The target is the PepSY domain-containing protein from Corynebacterium, and the sequence shown may be only one domain of it.

Target: MTQSAPADNASGSDSTAATTTSQSDGTGSSDTAGSTGGTDSTGSSVDAAGALEAALDAKPGSYAVEVDEEDGRAWEITLVADGKGVEVTVDNATGEVTGEQSTDLDAEQREAPSVTAAEAVDAALAEKPGTLDSLDLDQDNGTIVWDATVIDGTREWDIVIDASSGDILRANQDD

Starting binder, a 75-residue minibinder: SALREYYIQKNKRIIRKTERYIAFLKELPRFRRRAEEIERVYEEAVRNLDSYEGRVRLARAWRAIKRLRILALAQ

Predicted structure:
């Protein structure tokens, strides 16, 4: 019966078990470290930008070269830290880093791009609104690009972004 | 050979994602049989990446499993 308080959609913030808060009013504590701006806005999952922020904060001085949404459970963020590839797992529900492991890097990933992963996520979603599913730094015939996949329902968009300029080079519906 | 190893490295992200998506979809009863069918094509493709046909089959398996995953996530 909350007809006049649609912002009370946060009432679904009854993510009680994993959140570790009592319902008594842990709301004031939702500002704790370990969360990013996109966390728990509706009591649901962390978005790509939030996961990127969490991963980068966990590895100071790194840059991101891959973002993969893992089936509603986690984000896998590939960072380059001290010239080495590190795959960081961010829990989709909490925004917390839950794992980290070494990974190999492609040649194009060994130098930080002018357009950051976060900027590429924003550019892809501005071009095609939806949920970012993946983002990869790649090479397209000598050009360093970001390859993004954005999903909207059953619709799929593959978006290629110039990693130096941020220009959308192409956007194709792949369904 | 060396040529197959080259194409494995060139396609390492597609290979990794295809395997992850297959594993995910095999745990969903409604999608398991289709995922297993795609897995068989995928495995044959990887064994033959030194051939053009193998690389075409890899691309097809990747597209198919990516599509199937999107349908599963939309449920």
């Amino acid at each position: 019966m909350t007809q006049s308080a649609p912002a009370d959609n946060a009432s679904g913030s009854d993510s009680t078990a994993a959140t570790t808060t009592s319902q008594s009013d842990g709301t004031g504590s939702s500002d704790t470290a370990g969360s990013t701006g996109g966390t728990d806005s509706t009591g649901s999952s962390v978005d790509a930008a939030g996961a990127l922020e969490a991963a980068l904060d966990a590895k100071p001085g790194s840059y991101a070269v891959e973002v993969d949404e893992e089936d509603g459970r986690a984000w896998e963020i590939t960072l380059v830290a001290d010239g080495k590839g590190v795959e960081v797992t961010v829990d989709n529900a909490t925004g917390e880093v839950t794992g980290e492991q070494s990974t190999d890097l492609d040649a194009e990933q060994r130098e930080a791009p002018s357009v950051t992963a976060a900027e590429a996520v924003d550019a892809a979603l501005a071009e095609k609104p939806g949920t970012l599913d993946s983002l990869d730094l790649d090479q397209d015939n000598g050009t360093i690009v970001w390859d993004a996949t954005v999903i909207d329902g059953t619709r799929e968009w593959d978006i290629v972004i110039d990693a130096s300029s941020g220009d959308i080079l192409r956007a194709n519906q792949d369904d | 050979s060396a040529l197959r190893e080259y194409y494995i490295q060139k396609n390492k992200r597609i290979i990794r994602k295809t395997e992850r998506y297959i594993a995910f979809l095999k745990e969903l009863p409604r999608f398991r049989r289709r995922a297993e069918e795609i897995e068989r094509v995928y495995e044959e493709a990887v064994r033959n990446l030194d051939s053009y046909e193998g690389r075409v089959r890899l691309a097809r398996a990747w597209r198919a499993i990516k599509r199937l995953r999107i349908l599963a996530l939309a449920q």

Structures and outcomes here were all computed, not measured: each effect was worked out by comparing how a structure prediction model scored the interface before and after a change.

The starting binder was the first reference, and the first design made two swaps in its helix 3, R69H and L73F. In the reference, R69 formed salt bridges with the target's E69, D71 and D133, hydrogen-bonded to the backbone of the target's E69 and packed against D71. L73 also lay against D71. The modelled interaction became much weaker, so the reference stayed as it was. The model no longer placed the binder with confidence, so no new contacts could be read. Histidine is mostly uncharged at neutral pH, which probably suits a cluster of acids poorly, but the two swaps came together and their effects can't be separated.

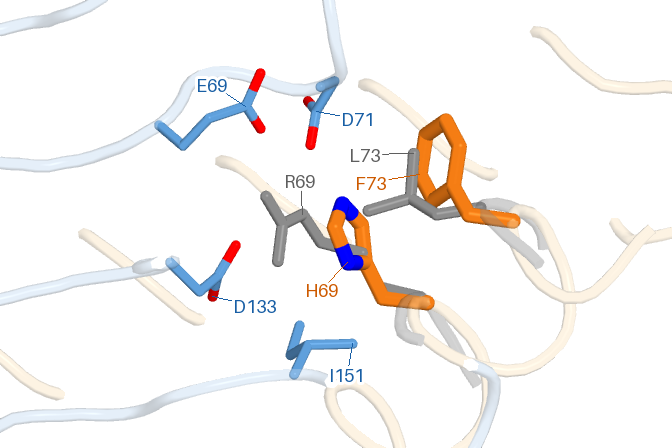
R69H and L73F laid onto the earlier design's pose, with the old side chains in gray, the new ones in orange and the target's E69, D71, D133 and I151 in blue. Only one of the repeated predictions is pictured each time, with dashes for its possible hydrogen bonds; a bond that most other predictions lack is treated as absent in the text.

The second design paired R69H with a different partner, R63M, also in helix 3. R63 had made a salt bridge with the target's D174, and R69 had the acidic neighbours just described. Again the predicted binding was much weaker, and the reference was kept. The binder had no reliable position on the target. Methionine has no charge to offer D174, and histidine has little to offer the acids around position 69, so a loss of charge pairing is the likely reason, though its share at each position is unknown.

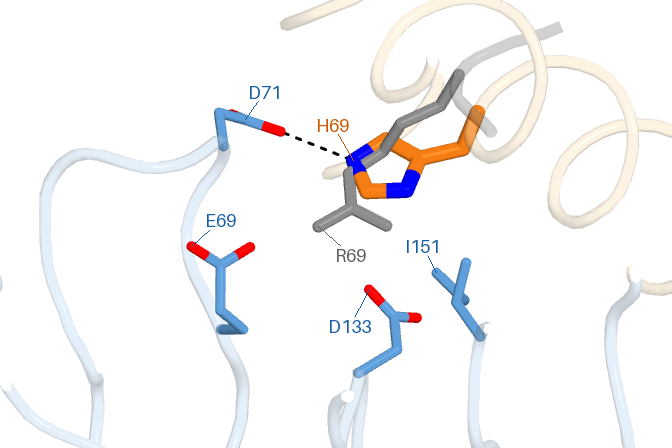
The R69H swap, with the target's E69, D71, D133 and I151.

Next came a design with one swap in each of two helices, R13K in helix 1 and I70Y in helix 3. R13 had reached a broad acidic patch on the target, with salt bridges to E66, D106, E108, D136 and D138, and it packed on D136. I70 had rested on the target's I151, T154 and E156. The modelled interaction weakened greatly, and neither swap was carried forward. The model lost its confident placement of the binder. Lysine keeps the positive charge but lacks arginine's wider charged group, which may matter where so many acids meet. Tyrosine's extra bulk at 70 could equally have done the harm.

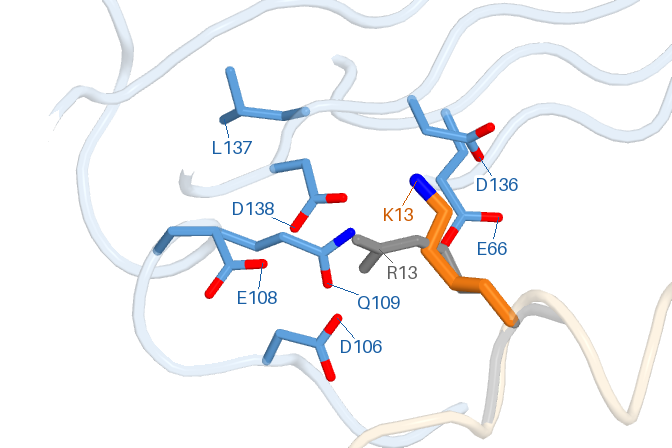
R13K laid onto the earlier design's pose, with the target's E66, D106, E108, Q109, D136, L137 and D138.

Position 13 was changed again in the following design, this time as R13Y together with L71Y. R13 had the same acidic partners as before, while L71, in helix 3, packed on the target's T154. The predicted interaction fell by a large margin, and the reference didn't change. No trustworthy pose came out of it. Tyrosine can't supply the positive charge that the target's acids had been paired with at position 13, and that is a plausible reason, although the second swap may have contributed.

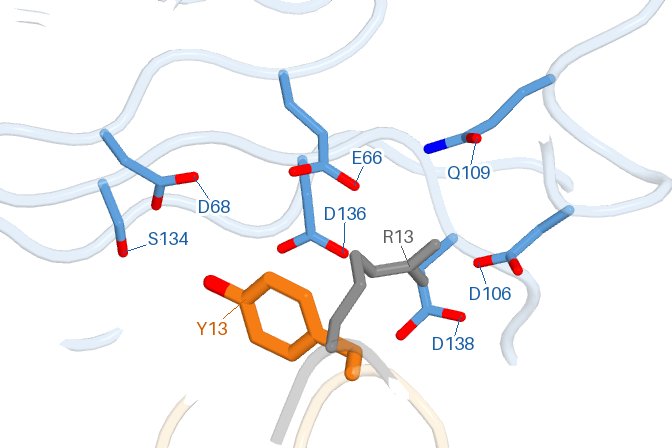
The R13Y swap, with the target's E66, D68, D106, Q109, S134, D136 and D138.

A single swap followed, K66Y in helix 3. K66 had made salt bridges with the target's E156, D158 and D174, and its chain packed along E156. The result was a much weaker modelled interaction, and K66 stayed. The binder's placement became uncertain, so tyrosine's own contacts are unknown. Here the change stood alone: an uncharged aromatic ring had replaced a positive charge among three acids, which probably explains the loss.

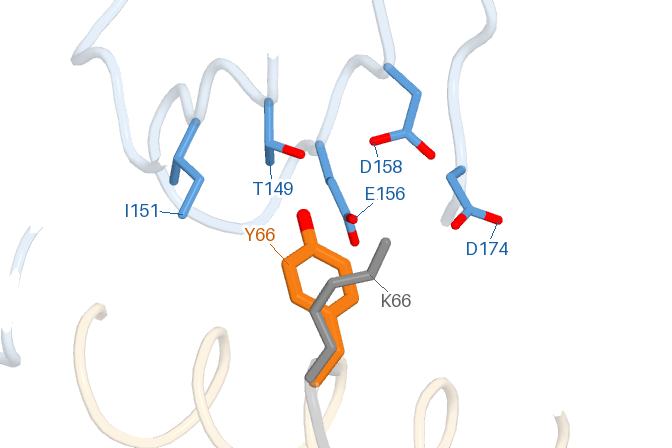
K66Y laid onto the earlier design's pose, with the target's T149, I151, E156, D158 and D174.

The next design combined R69W with A74L, both in helix 3. R69 still had its salt bridges to the target's E69, D71 and D133 and its hydrogen bond to the backbone of E69. A74 only grazed the target's G153 and T154. Predicted binding was far weaker than the reference's, and both swaps were dropped. Once more the model found no dependable pose. Tryptophan is large but uncharged, so it couldn't replace arginine's salt bridges; whether the larger leucine at 74 also did harm can't be told from this pair.

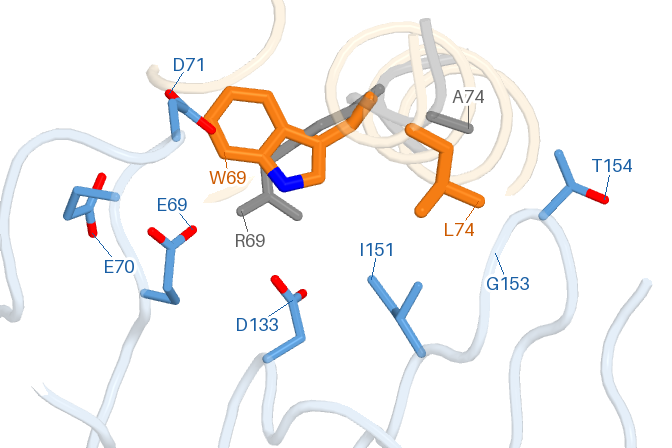
R69W and A74L laid onto the earlier design's pose, with the target's E69, E70, D71, D133, I151, G153 and T154.

Then helix 1 was changed at its far end with F24V. F24 had packed its ring against the target's D71. This design came out weaker, though not as drastically as those before it, and the phenylalanine was retained. The pose was no longer confident. Valine is smaller and has no aromatic ring, so it probably covered D71 less well.

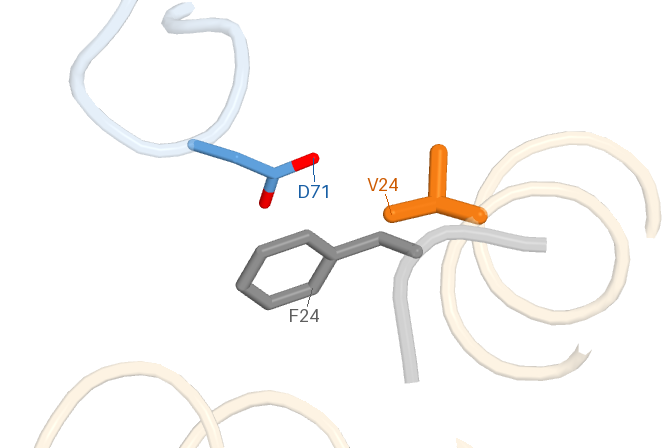
The F24V swap, with the target's D71.

Two lysines of helix 1 were swapped in the next design, K12Q and K17G. K12 had hydrogen-bonded to the backbone of the target's D104 and formed a salt bridge with D106, while K17 had formed salt bridges with D68 and D136. The modelled interaction was weaker, and the reference kept both lysines. The binder took up a different pose, in which neither new residue held a lasting contact with the target. Removing two positive charges from an acidic surface is the likely cause, but the pair doesn't show which lysine mattered more.

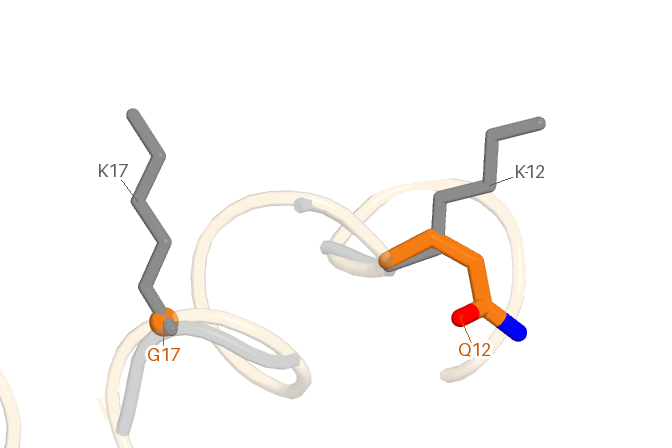
K12Q and K17G, with the old binder laid onto the new pose; no target residue is close enough to be drawn.

L71I came next, a subtle swap in helix 3 between two greasy side chains of the same size. L71 had packed on the target's T154. The modelled interaction got stronger, and L71I was carried into a new reference. Curiously, I71 hardly met T154 at all. Elsewhere, K66 gained a hydrogen bond to the target's T149, and K12 lost its hydrogen bond to the backbone of D104. These contacts don't clearly explain the gain.

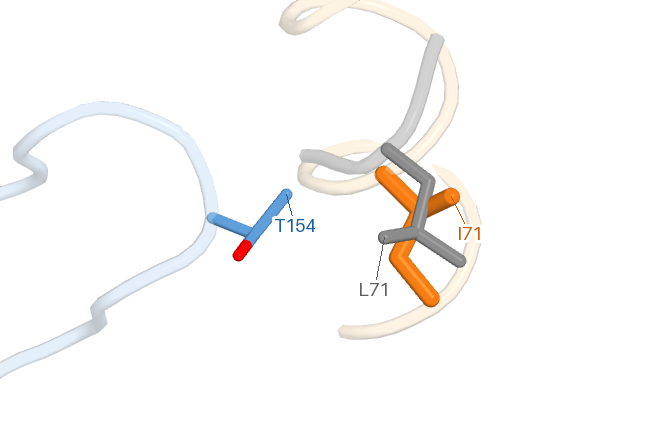
The L71I swap, with the target's T154.

With I71 in place, position 24 was tried again as F24L. F24 was still packed on the target's D71. The predicted interaction dropped sharply, and phenylalanine stayed in the reference. L24 made only slight contact with D71, and the design also lost the salt bridge from R13 to D138 and the hydrogen bond from K66 to T149. Like valine, leucine has no aromatic ring, and this may be what the position misses.

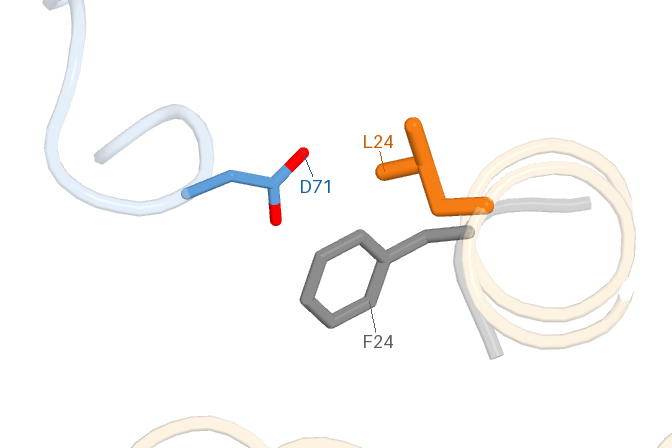
The F24L swap, with the target's D71.

The next design tested position 69 by itself with R69Y. R69 had salt bridges with the target's E69, D71 and D133 and a hydrogen bond to the backbone of E69. The modelled interaction was much weaker, so the arginine remained. The model couldn't place this binder reliably either. With no other swap to share the blame, the loss of positive charge next to three acids is the most likely reason.

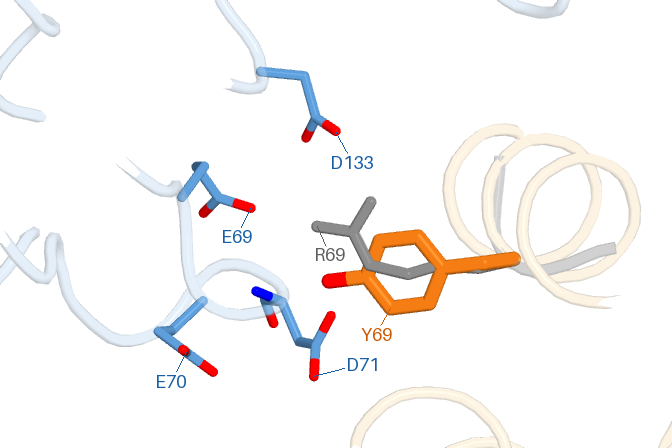
R69Y laid onto the earlier design's pose, with the target's E69, E70, D71 and D133.

Another helix 3 arginine was swapped next, as R67M. R67 had hydrogen-bonded to the backbone of the target's T154 and packed on D175. Predicted binding became much weaker, and R67 was kept. The pose shifted, and M67 made only fleeting contact with D175. R16 gained a salt bridge with D68 and K66 gained one with D174, but K66 gave up its links to T149 and D158. Methionine's side chain can't donate a hydrogen bond to the backbone of T154, which probably cost more than the new salt bridges returned.

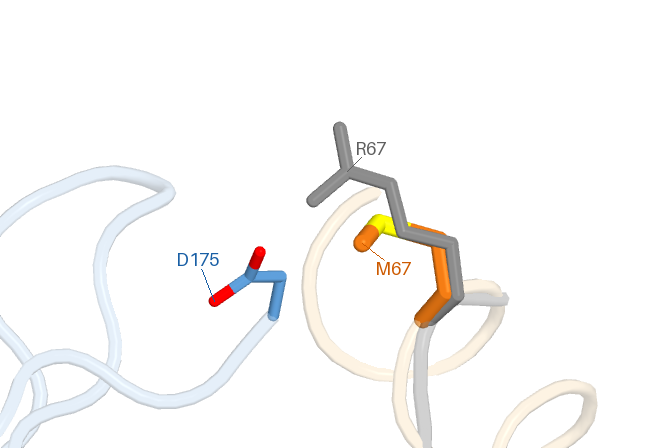
R67M, with the old binder laid onto the new pose and the target's D175.

The following design joined K17R in helix 1 to A59E in helix 3. K17 had formed salt bridges with the target's D68 and D136, while A59 had no lasting contact with the target. The modelled interaction became stronger, and both swaps entered the reference. R17 kept both salt bridges and also packed on D68; E59 still touched nothing on the target. The pose moved a little, R13 now packed on E66, and R20 reached D68 and the backbone of E69, while K66 lost its hydrogen bond to T149. Arginine's larger charged group may suit this acidic surface, but the two swaps weren't tested apart.

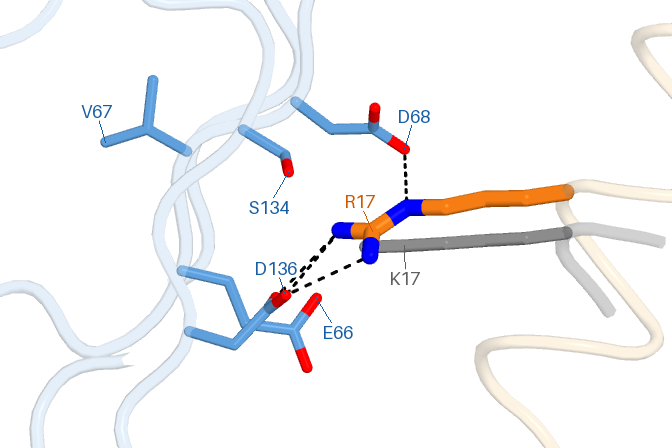
The K17R swap, with the target's E66, V67, D68, S134 and D136.

After that came W62Y in helix 3. W62 had no lasting contact with the target. The predicted interaction strengthened, and Y62 joined the reference. Y62 didn't touch the target either. Around it, K66 regained its hydrogen bond to the target's T149, R67 formed a salt bridge with E156 and A74 packed on G153, while K66 no longer packed on E156 and L73 left D71. Any benefit must therefore have been indirect, and the contacts don't show how it arose.

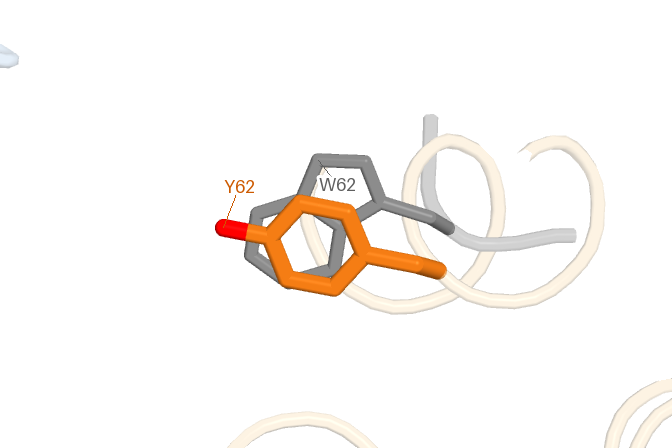
The W62Y swap; no target residue is close enough to be drawn.

Position 17 was then changed once more, as R17H. R17 had salt bridges with the target's D68 and D136. The modelled interaction weakened greatly, and the reference kept R17. H17 hydrogen-bonded to D68 and packed on it, but both salt bridges were gone. R13 lost its salt bridges with E66 and D106, and R20 lost its own with D68, although K66 now packed on T149 and L73 on D71. Histidine's weak positive character at neutral pH is the probable reason.

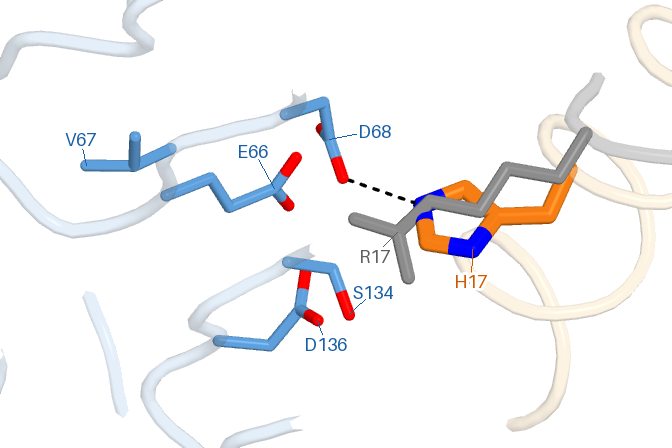
The R17H swap, with the target's E66, V67, D68, S134 and D136.

The next design was L73W, near the end of helix 3. L73 had no lasting contact with the target in this reference. The predicted interaction became much weaker, and L73 stayed. W73 did find partners, packing on the target's T42, E69, D71 and G72, and K66 packed on E156. But the pose shifted, and the salt bridges from R63 to D174 and from R67 to E156 disappeared, along with A74's packing on G153. The bulky ring probably gained its surface at the expense of those charge pairs.

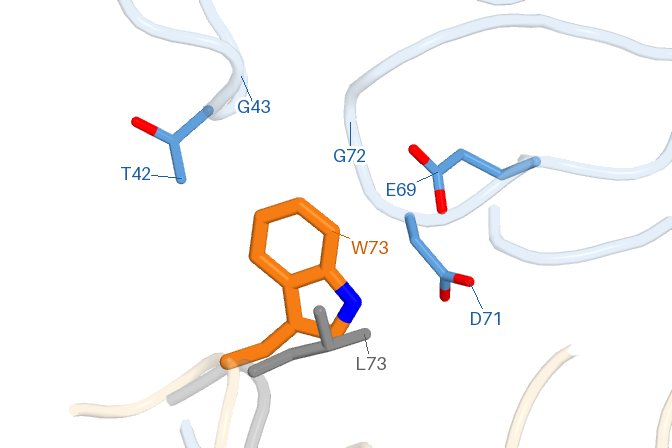
The L73W swap, with the target's T42, G43, E69, D71 and G72.

That left the reference from the W62Y design as the overall best. It carried L71I, K17R, A59E and W62Y, and its modelled interaction was much stronger than the starting binder's.

Final binder: SALREYYIQKNKRIIRRTERYIAFLKELPRFRRRAEEIERVYEEAVRNLDSYEGRVRLERAYRAIKRLRIIALAQ

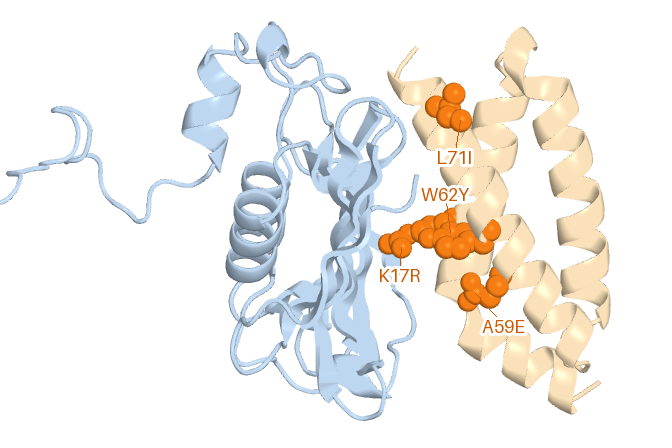
The whole final complex, with the target in pale blue, the binder in pale orange and the side chains that differ from the start as orange spheres.

What did the predictions favor against this target? Above all, positive charge facing its many acids. In helix 1 of the binder, K12, R13, R16, R17 and R20 paired with acids from E66 to D71, with E87, and with D104 to D138. R16 and R20 were never swapped, so their importance is inferred from contacts alone. At 17, histidine alone did much worse than arginine; arginine's edge over lysine is less certain, because it arrived with A59E. At 13, both lysine and tyrosine appeared in much weaker designs, but always beside another swap.

In helix 3, the clearest evidence favored keeping K66, R67 and R69, since single swaps to uncharged residues there were each strongly unfavorable. R63 also paired with D174, though its only swap came in a pair. F24 wanted its aromatic ring on D71: valine and leucine both fell short. I70 offered a greasy contact with I151, T154 and E156, and tyrosine there was tested only alongside R13K.

Residues beside the contacts mattered too. Isoleucine at 71 and tyrosine at 62 were each favored on their own, for reasons the contacts leave open. The predictions advise against trading a charged contact for an uncharged ring, and against forcing a tryptophan in at 73: new packing there didn't make up for lost salt bridges.